The target was MliC, the membrane-bound lysozyme inhibitor of c-type lysozyme from Fulvimonas soli.

Target sequence: MSAARRMPRGAALLAAVFAIAGCRHRASLEMTPSNFSECGGPNVVAHVKWRASDNPDDPISIYVSSVGQPPKLWYTGAHSGELDTGPWMSDGATLLLQDARGKVLARRTMTSTDCPPGAPVAGH

Starting minibinder sequence: MTLEEKIEKLRELAKELKKLLDVNVFISLQIDDDGNGSLQIAIGDADAKDPDSLLDSFGIHFQVKYDTPYEEIKKLAKKYAEEVKKEKEQ

Structure prediction before any mutation:
Amino acid sequence: MSAARRMPRGAALLAAVFAIAGCRHRASLEMTPSNFSECGGPNVVAHVKWRASDNPDDPISIYVSSVGQPPKLWYTGAHSGELDTGPWMSDGATLLLQDARGKVLARRTMTSTDCPPGAPVAGH
Amino acid sequence: MTLEEKIEKLRELAKELKKLLDVNVFISLQIDDDGNGSLQIAIGDADAKDPDSLLDSFGIHFQVKYDTPYEEIKKLAKKYAEEVKKEKEQ
Repeated sequence: MSAARRMPRGAALLAAVFAIAGCRHRASLEMTPSNFSECGGPNVVAHVKWRASDNPDDPISIYVSSVGQPPKLWYTGAHSGELDTGPWMSDGATLLLQDARGKVLARRTMTSTDCPPGAPVAGH
Repeated sequence: MTLEEKIEKLRELAKELKKLLDVNVFISLQIDDDGNGSLQIAIGDADAKDPDSLLDSFGIHFQVKYDTPYEEIKKLAKKYAEEVKKEKEQ
């Protein structure tokens, strides 16, 4: 009366877990800096790095929206890349990464810290 | 049309757009993260001397694959050049 312990065949097919097979990360949008001091002026250049994981055949777009302004097209094309802005990223300026249908995939907003009154003047 | 012929036609288009719309057009060859080749086209202020100088004012950048038909690239370039001109005039 030896009952052989046998794993069901289905149990022996425990997933060699291909946990990443068919998984795609969400889109990413990085902006550097994301915060700055206005002691050097109200605008900065930002380095922008993006990656979109969906539908690689259609172009993406990156729009820039300033406070009180409609969004303006800045970049369209590759699903991944990096590019510097001009010196027009100010407090509240927002980058919008969009797919070809206009869906916002990622968003980053620039912020700044006001320069205190009476701050010391460097050098002469 | 070969890539070289396409670039030469785009160079002539850039001269035309500078005269008509007061913009500069910069063209660079790009290789993406997957090793695919493309053209990046940057359009901005007519005073810019190179792509880095476009960063001093607002510009529009777009990218197309090397096999994109020239007439399609021309249409996009004209559209975006007009948009940059409008921004300058505001």

All structures and binding effects described here were computed rather than measured.

## Trial 1: Asp56

The first swap put serine in place of binder Asp56, a second-helix residue that grazed target Pro87. The modelled interface deteriorated sharply. The variant could not be placed reliably on the target, a loss that so faint a contact did not explain.

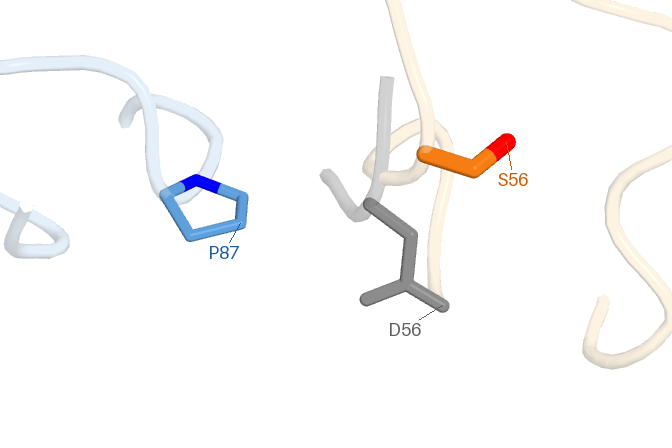
Serine in place of Asp56, overlaid on the parent's pose near target Pro87, with the old side chain gray, the new one orange and the target blue. These views use one predicted model apiece and draw its polar contacts as dashes; a bond that most other predictions lack is treated as absent in the text.

## Trial 2: Ile27 and Ser57

The binder received valine in place of Ile27, a first-strand residue without steady target contact, and glycine in place of Ser57, a loop residue that brushed target Trp88. The modelled interaction became much weaker. No dependable binding mode emerged. Either looser internal packing or a more flexible loop might have been responsible.

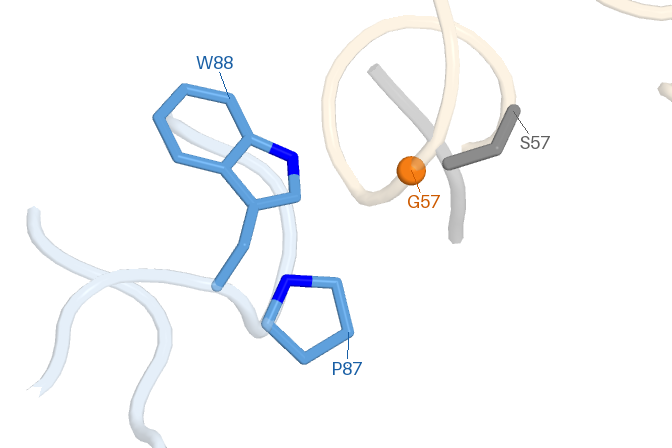
Glycine in place of Ser57, overlaid near target Pro87 and Trp88.

## Trial 3: Ile60 and Gln63

The binder's third strand took lysine in place of Ile60, which packed against target Leu73, and glutamate in place of Gln63, which hydrogen-bonded to target Tyr75 and paired backbones with Thr76. This variant was expected to be a far weaker binder. Its position was uncertain, perhaps because one or both new charges were costly to bury.

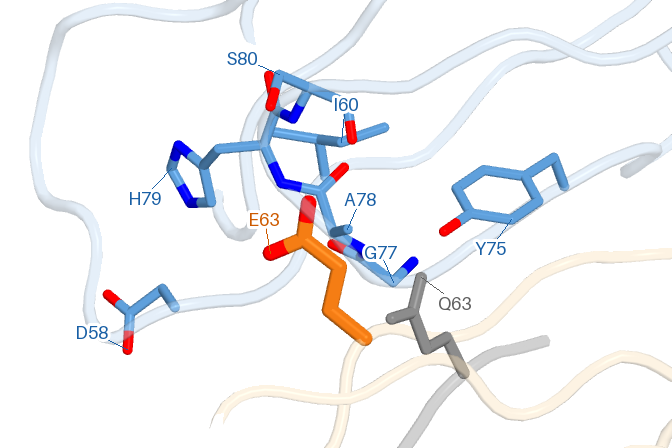
Glutamate in place of Gln63, overlaid near target residues including Tyr75, Gly77 and Ala78.

## Trial 4: Ile60

Valine in place of binder Ile60 shortened the side chain resting on target Leu73 by one carbon. The modelled interface deteriorated greatly. No reliable contacts could be assigned, but since valine preserved both hydrophobicity and branching, the result suggested that isoleucine's extra reach mattered.

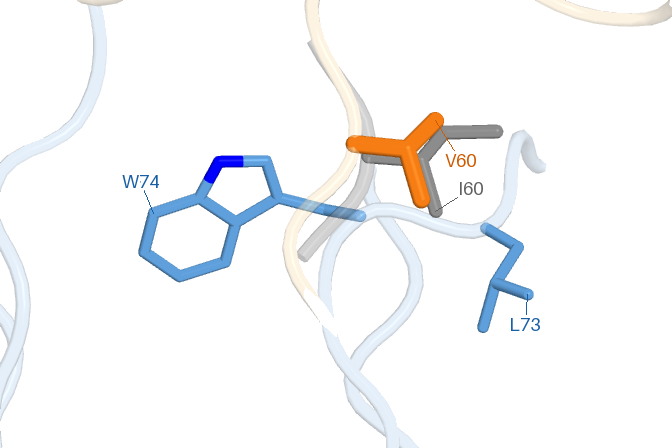
Valine in place of Ile60, overlaid near target Leu73 and Trp74.

## Trial 5: Leu55 and Phe58

This trial put tyrosine in place of binder Leu55, which skimmed target residues Asp84 to Trp88 from the second helix, and methionine in place of binder Phe58, a loop residue nestled against target Val64, Lys72, Trp74 and Trp88. The modelled interaction was far weaker, with no well-defined complex. Methionine may have been a poor substitute for a flat ring, although Tyr55 could also have contributed.

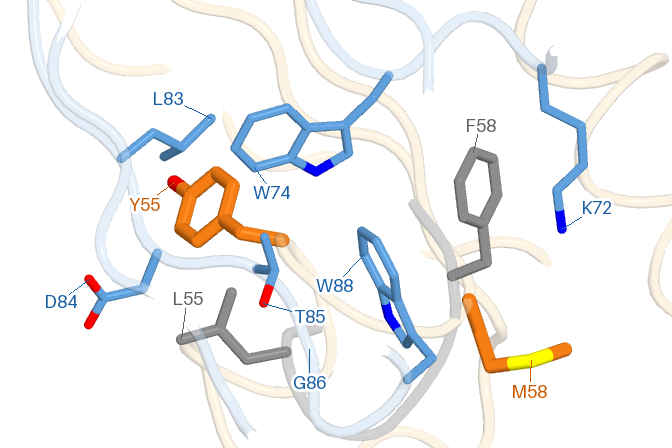
Methionine in place of Phe58 and tyrosine in place of Leu55, overlaid near target residues including Lys72, Trp74 and Trp88.

## Trial 6: Asp56 and Ile60

Tryptophan in place of binder Asp56, at the edge of target Pro87, was combined with serine in place of binder Ile60, the partner of target Leu73. A much weaker binder was expected, and its placement was unresolved. Lost hydrophobic reach at position 60 would fit the valine result, but the bulky tryptophan remained another possible cause.

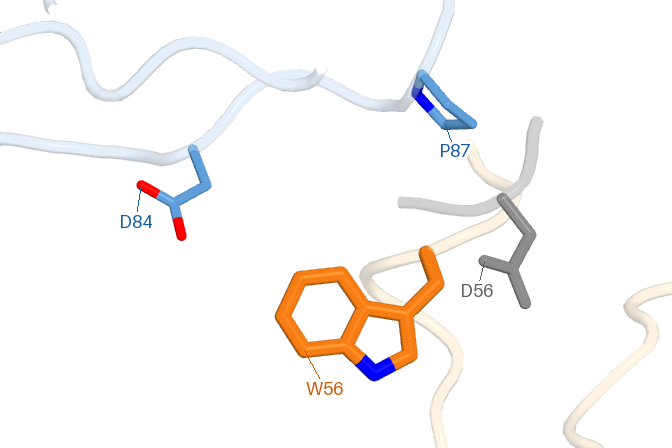
Tryptophan in place of Asp56, overlaid near target Asp84 and Pro87.

## Trial 7: Phe62

Asparagine was tried in place of binder Phe62, a third-strand residue in only glancing contact with target Thr76. The modelled interface deteriorated severely, leaving no trustworthy arrangement of the chains. The ring may have supported the binder's own strand in a way that a small polar side chain could not.

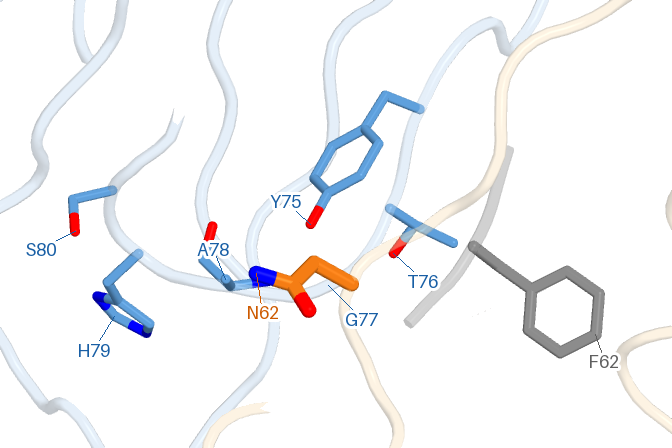
Asparagine in place of Phe62, overlaid near target Tyr75 to Ser80.

## Trial 8: Leu55 and Glu87

The binder took phenylalanine in place of Leu55, which lightly touched target Asp84 to Trp88, and glutamine in place of Glu87, a third-helix residue salt-bridged to target Lys72. The modelled interface improved, and this variant replaced the starting design as the parent.

Binder Gln87 gave up the salt bridge but packed against target Lys72 and Leu73, made a backbone hydrogen bond to Lys72, and hydrogen-bonded to the backbone of Leu73. Binder Phe55 only brushed target Thr85 to Trp88. An amide, which unlike a carboxylate can donate hydrogen bonds, plausibly suited the target strand, though neither swap was tested alone.

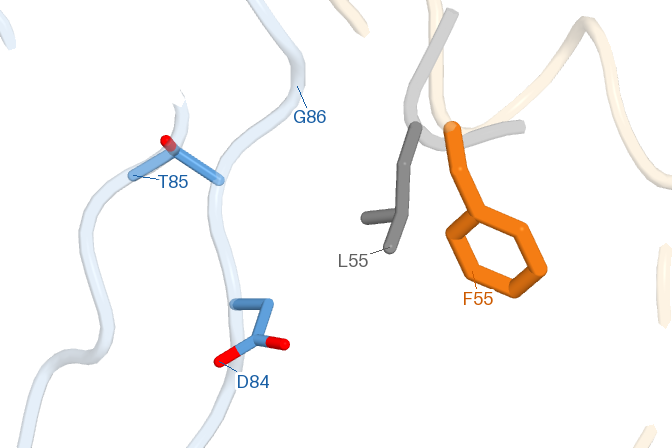
Phenylalanine in place of Leu55, beside target Asp84, Thr85 and Gly86.

## Trial 9: His61 and Gln87

Tyrosine went in place of binder His61, a third-strand residue that paired backbones with target Trp74 and Thr76 and lay against Tyr75 and Leu83. Glutamate returned in place of binder Gln87, the partner of target Lys72 and Leu73. The modelled interaction weakened greatly, and no clear binding mode remained. The larger ring may have crowded the paired strands, while the reversion removed a hydrogen-bond donor.

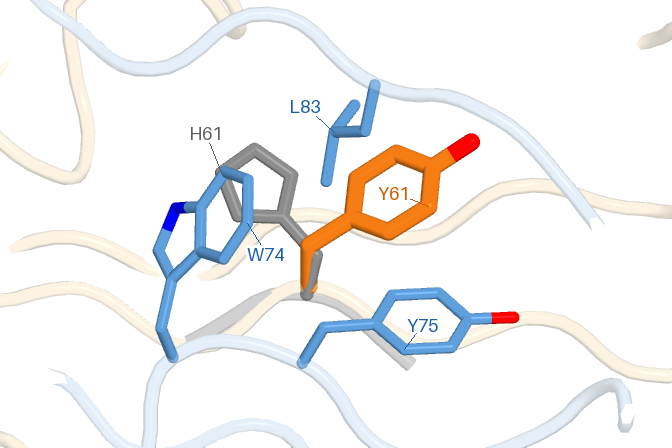
Tyrosine in place of His61, overlaid near target Trp74, Tyr75 and Leu83.

## Trial 10: Gln63

Alanine was put in place of binder Gln63, whose steady contact in this parent was backbone pairing with target Thr76. The variant was expected to be a much weaker binder and could not be positioned with confidence. Alanine retained the necessary backbone groups, so the side chain probably mattered, perhaps by steadying the strand or reaching target Tyr75, as it had initially.

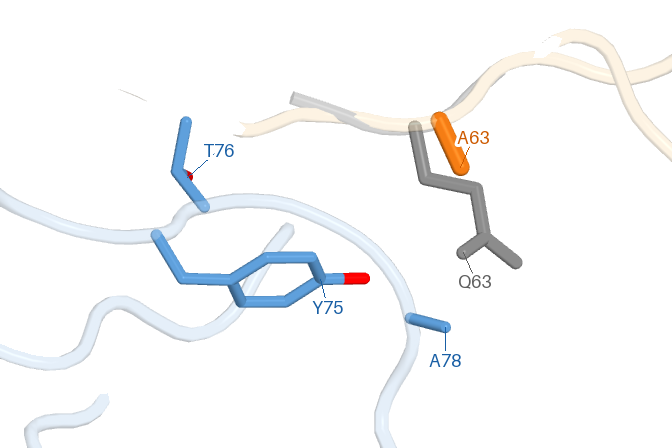
Alanine in place of Gln63, overlaid near target Tyr75, Thr76 and Ala78.

## Trial 11: Phe55 and Tyr80

The swaps were tyrosine in place of binder Phe55, which skimmed target Thr85 to Trp88, and arginine in place of binder Tyr80, which leaned on target Leu73 and Thr76 from the third helix. A large deterioration of the modelled interface followed, with no reliable geometry. Lost aromatic packing at position 80 was one possible reason, and an ill-suited hydroxyl at position 55 another.

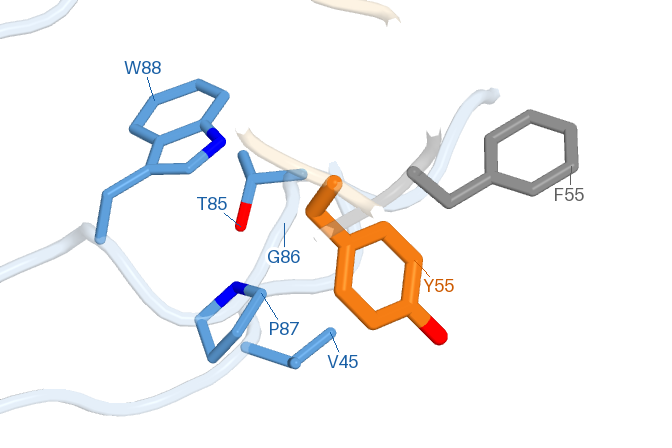
Tyrosine in place of Phe55, overlaid near target Val45 and Thr85 to Trp88.

## Trial 12: Gln63 and Gln87

The binder received valine in place of Gln63, which paired with target Thr76, and isoleucine in place of Gln87, which bonded to target Lys72 and Leu73. The modelled interaction became far weaker. The new contacts were uncertain, but neither replacement side chain could hydrogen-bond, suggesting that at least one site favored a long polar residue.

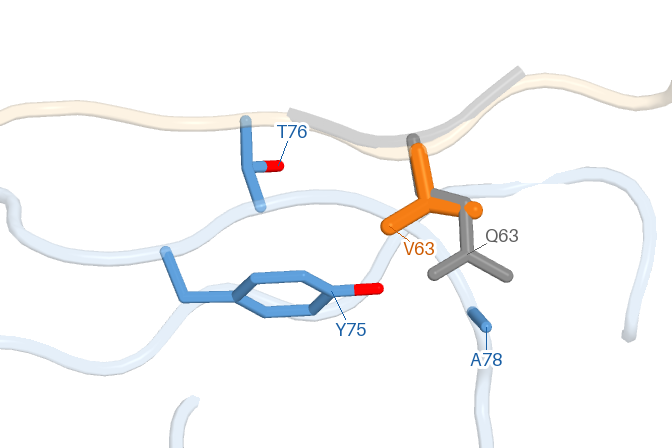
Valine in place of Gln63, overlaid near target Tyr75, Thr76 and Ala78.

## Trial 13: Leu54

Isoleucine was tried in place of binder Leu54, a second-helix residue with no persistent target contact. The modelled interaction grew stronger, and the variant became the parent. Ile54 made no steady contact either, so the contacts did not explain the gain. Altered packing within the binder was one possibility.

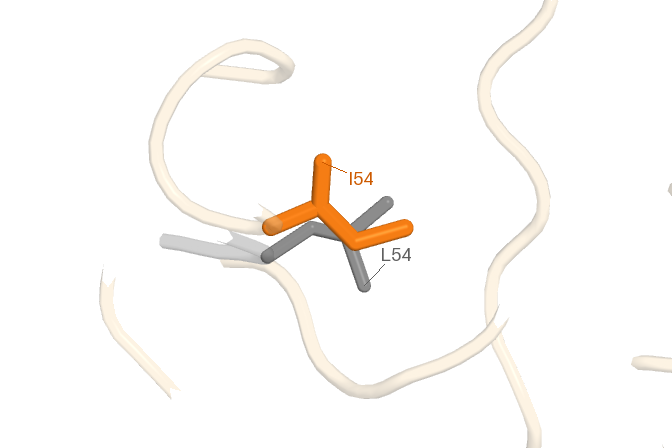
Isoleucine in place of Leu54, with no target residue near enough to be drawn.

## Trial 14: Phe55 and Asp56

Serine went in place of both Phe55 and Asp56 of the binder, which together grazed the target loop from Thr85 to Trp88. The modelled interface deteriorated markedly. Binder Ser56 packed against target Pro87, but Ser55 had no steady partner, and the parent's contact between binder Gln90 and target Pro70 disappeared. That separate loss suggested that the smaller side chains had shifted how the binder sat.

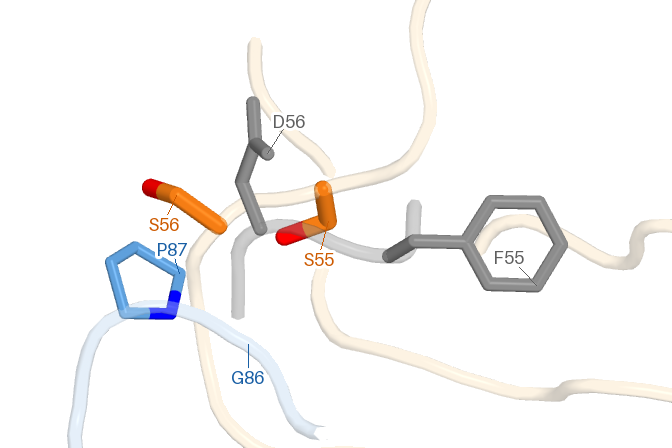
Serine in place of both Phe55 and Asp56, beside target Gly86 and Pro87.

## Trial 15: Phe58

Tyrosine in place of binder Phe58 added a hydroxyl to the ring lying among target Val64, Lys72, Leu73, Trp74 and Trp88. The result was expected to be a far weaker binder.

Tyr58 kept target Lys72 and Leu73 and hydrogen-bonded to the latter's backbone, but lost Val64 and both tryptophans. Binder Gln87 lost its own bond to that backbone and binder Gln90 left target Pro70, while binder Asp33 gained a hydrogen bond to target Ser80. The hydroxyl's need for a polar partner probably drew the ring out of its hydrophobic site.

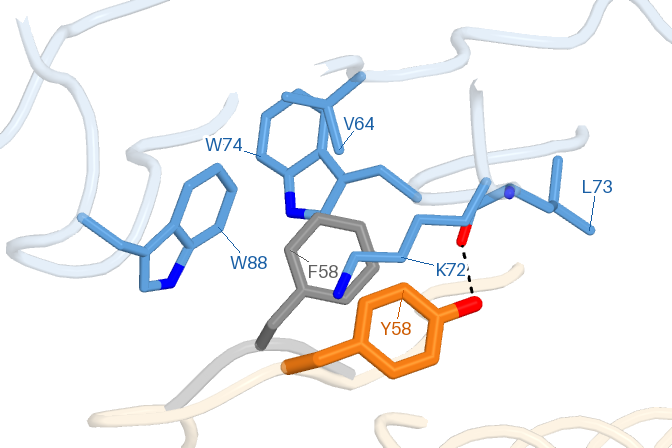
Tyrosine in place of Phe58, with target Val64, Lys72, Leu73, Trp74 and Trp88.

## Trial 16: Phe55 and Ser57

The binder took serine in place of Phe55, which brushed target Thr85 to Pro87, and proline in place of Ser57, which just reached target Trp88. The modelled interaction weakened sharply, and no convincing complex formed. Proline may have distorted the loop carrying binder Phe58, although its effect could not be separated from that of Ser55.

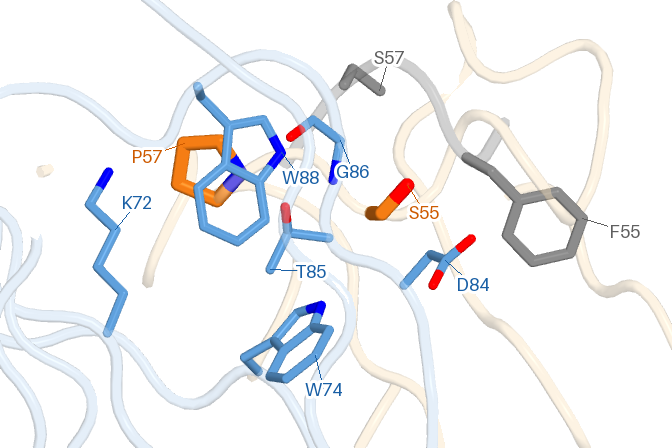
Serine in place of Phe55 and proline in place of Ser57, overlaid near target residues including Trp74, Thr85 and Trp88.

## The resulting design

The best design came from trial 13 and carried isoleucine in place of Leu54, phenylalanine in place of Leu55 and glutamine in place of Glu87. It was expected to be a far stronger binder than the starting design.

Final sequence: MTLEEKIEKLRELAKELKKLLDVNVFISLQIDDDGNGSLQIAIGDADAKDPDSIFDSFGIHFQVKYDTPYEEIKKLAKKYAEEVKKQKEQ

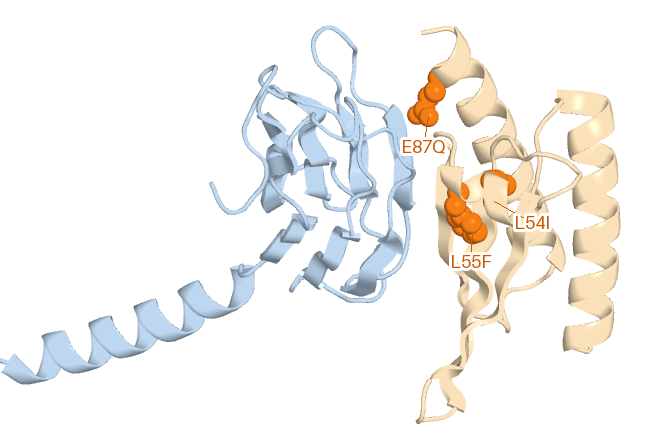
The final complex, with the target pale blue, the binder pale orange and side chains differing from the start as orange spheres.

The predictions favored a binder strand pairing with target Trp74 and Thr76 through the backbones of His61 and Gln63. The histidine side chain rested on target Trp74 and Leu83, and the long, neutral glutamine on target Tyr75. Around this pairing, they favored a nonpolar ring at binder position 58, against target Val64, Trp74 and Trp88, and the full reach of isoleucine at position 60, against target Leu73. Aromatic Tyr80 and the amide of Gln87 on the binder also met that leucine, while binder Gln90 touched target Pro70.

Single swaps argued against adding a hydroxyl to binder Phe58, shortening Ile60 or Gln63, or putting small neutral polar residues in place of Asp56 or Phe62, even though these last two scarcely met the target. Paired swaps argued, less conclusively, for phenylalanine rather than serine or tyrosine at binder position 55, and against glycine or proline at 57, a larger ring at 61, and new charges at 60, 63 or 80.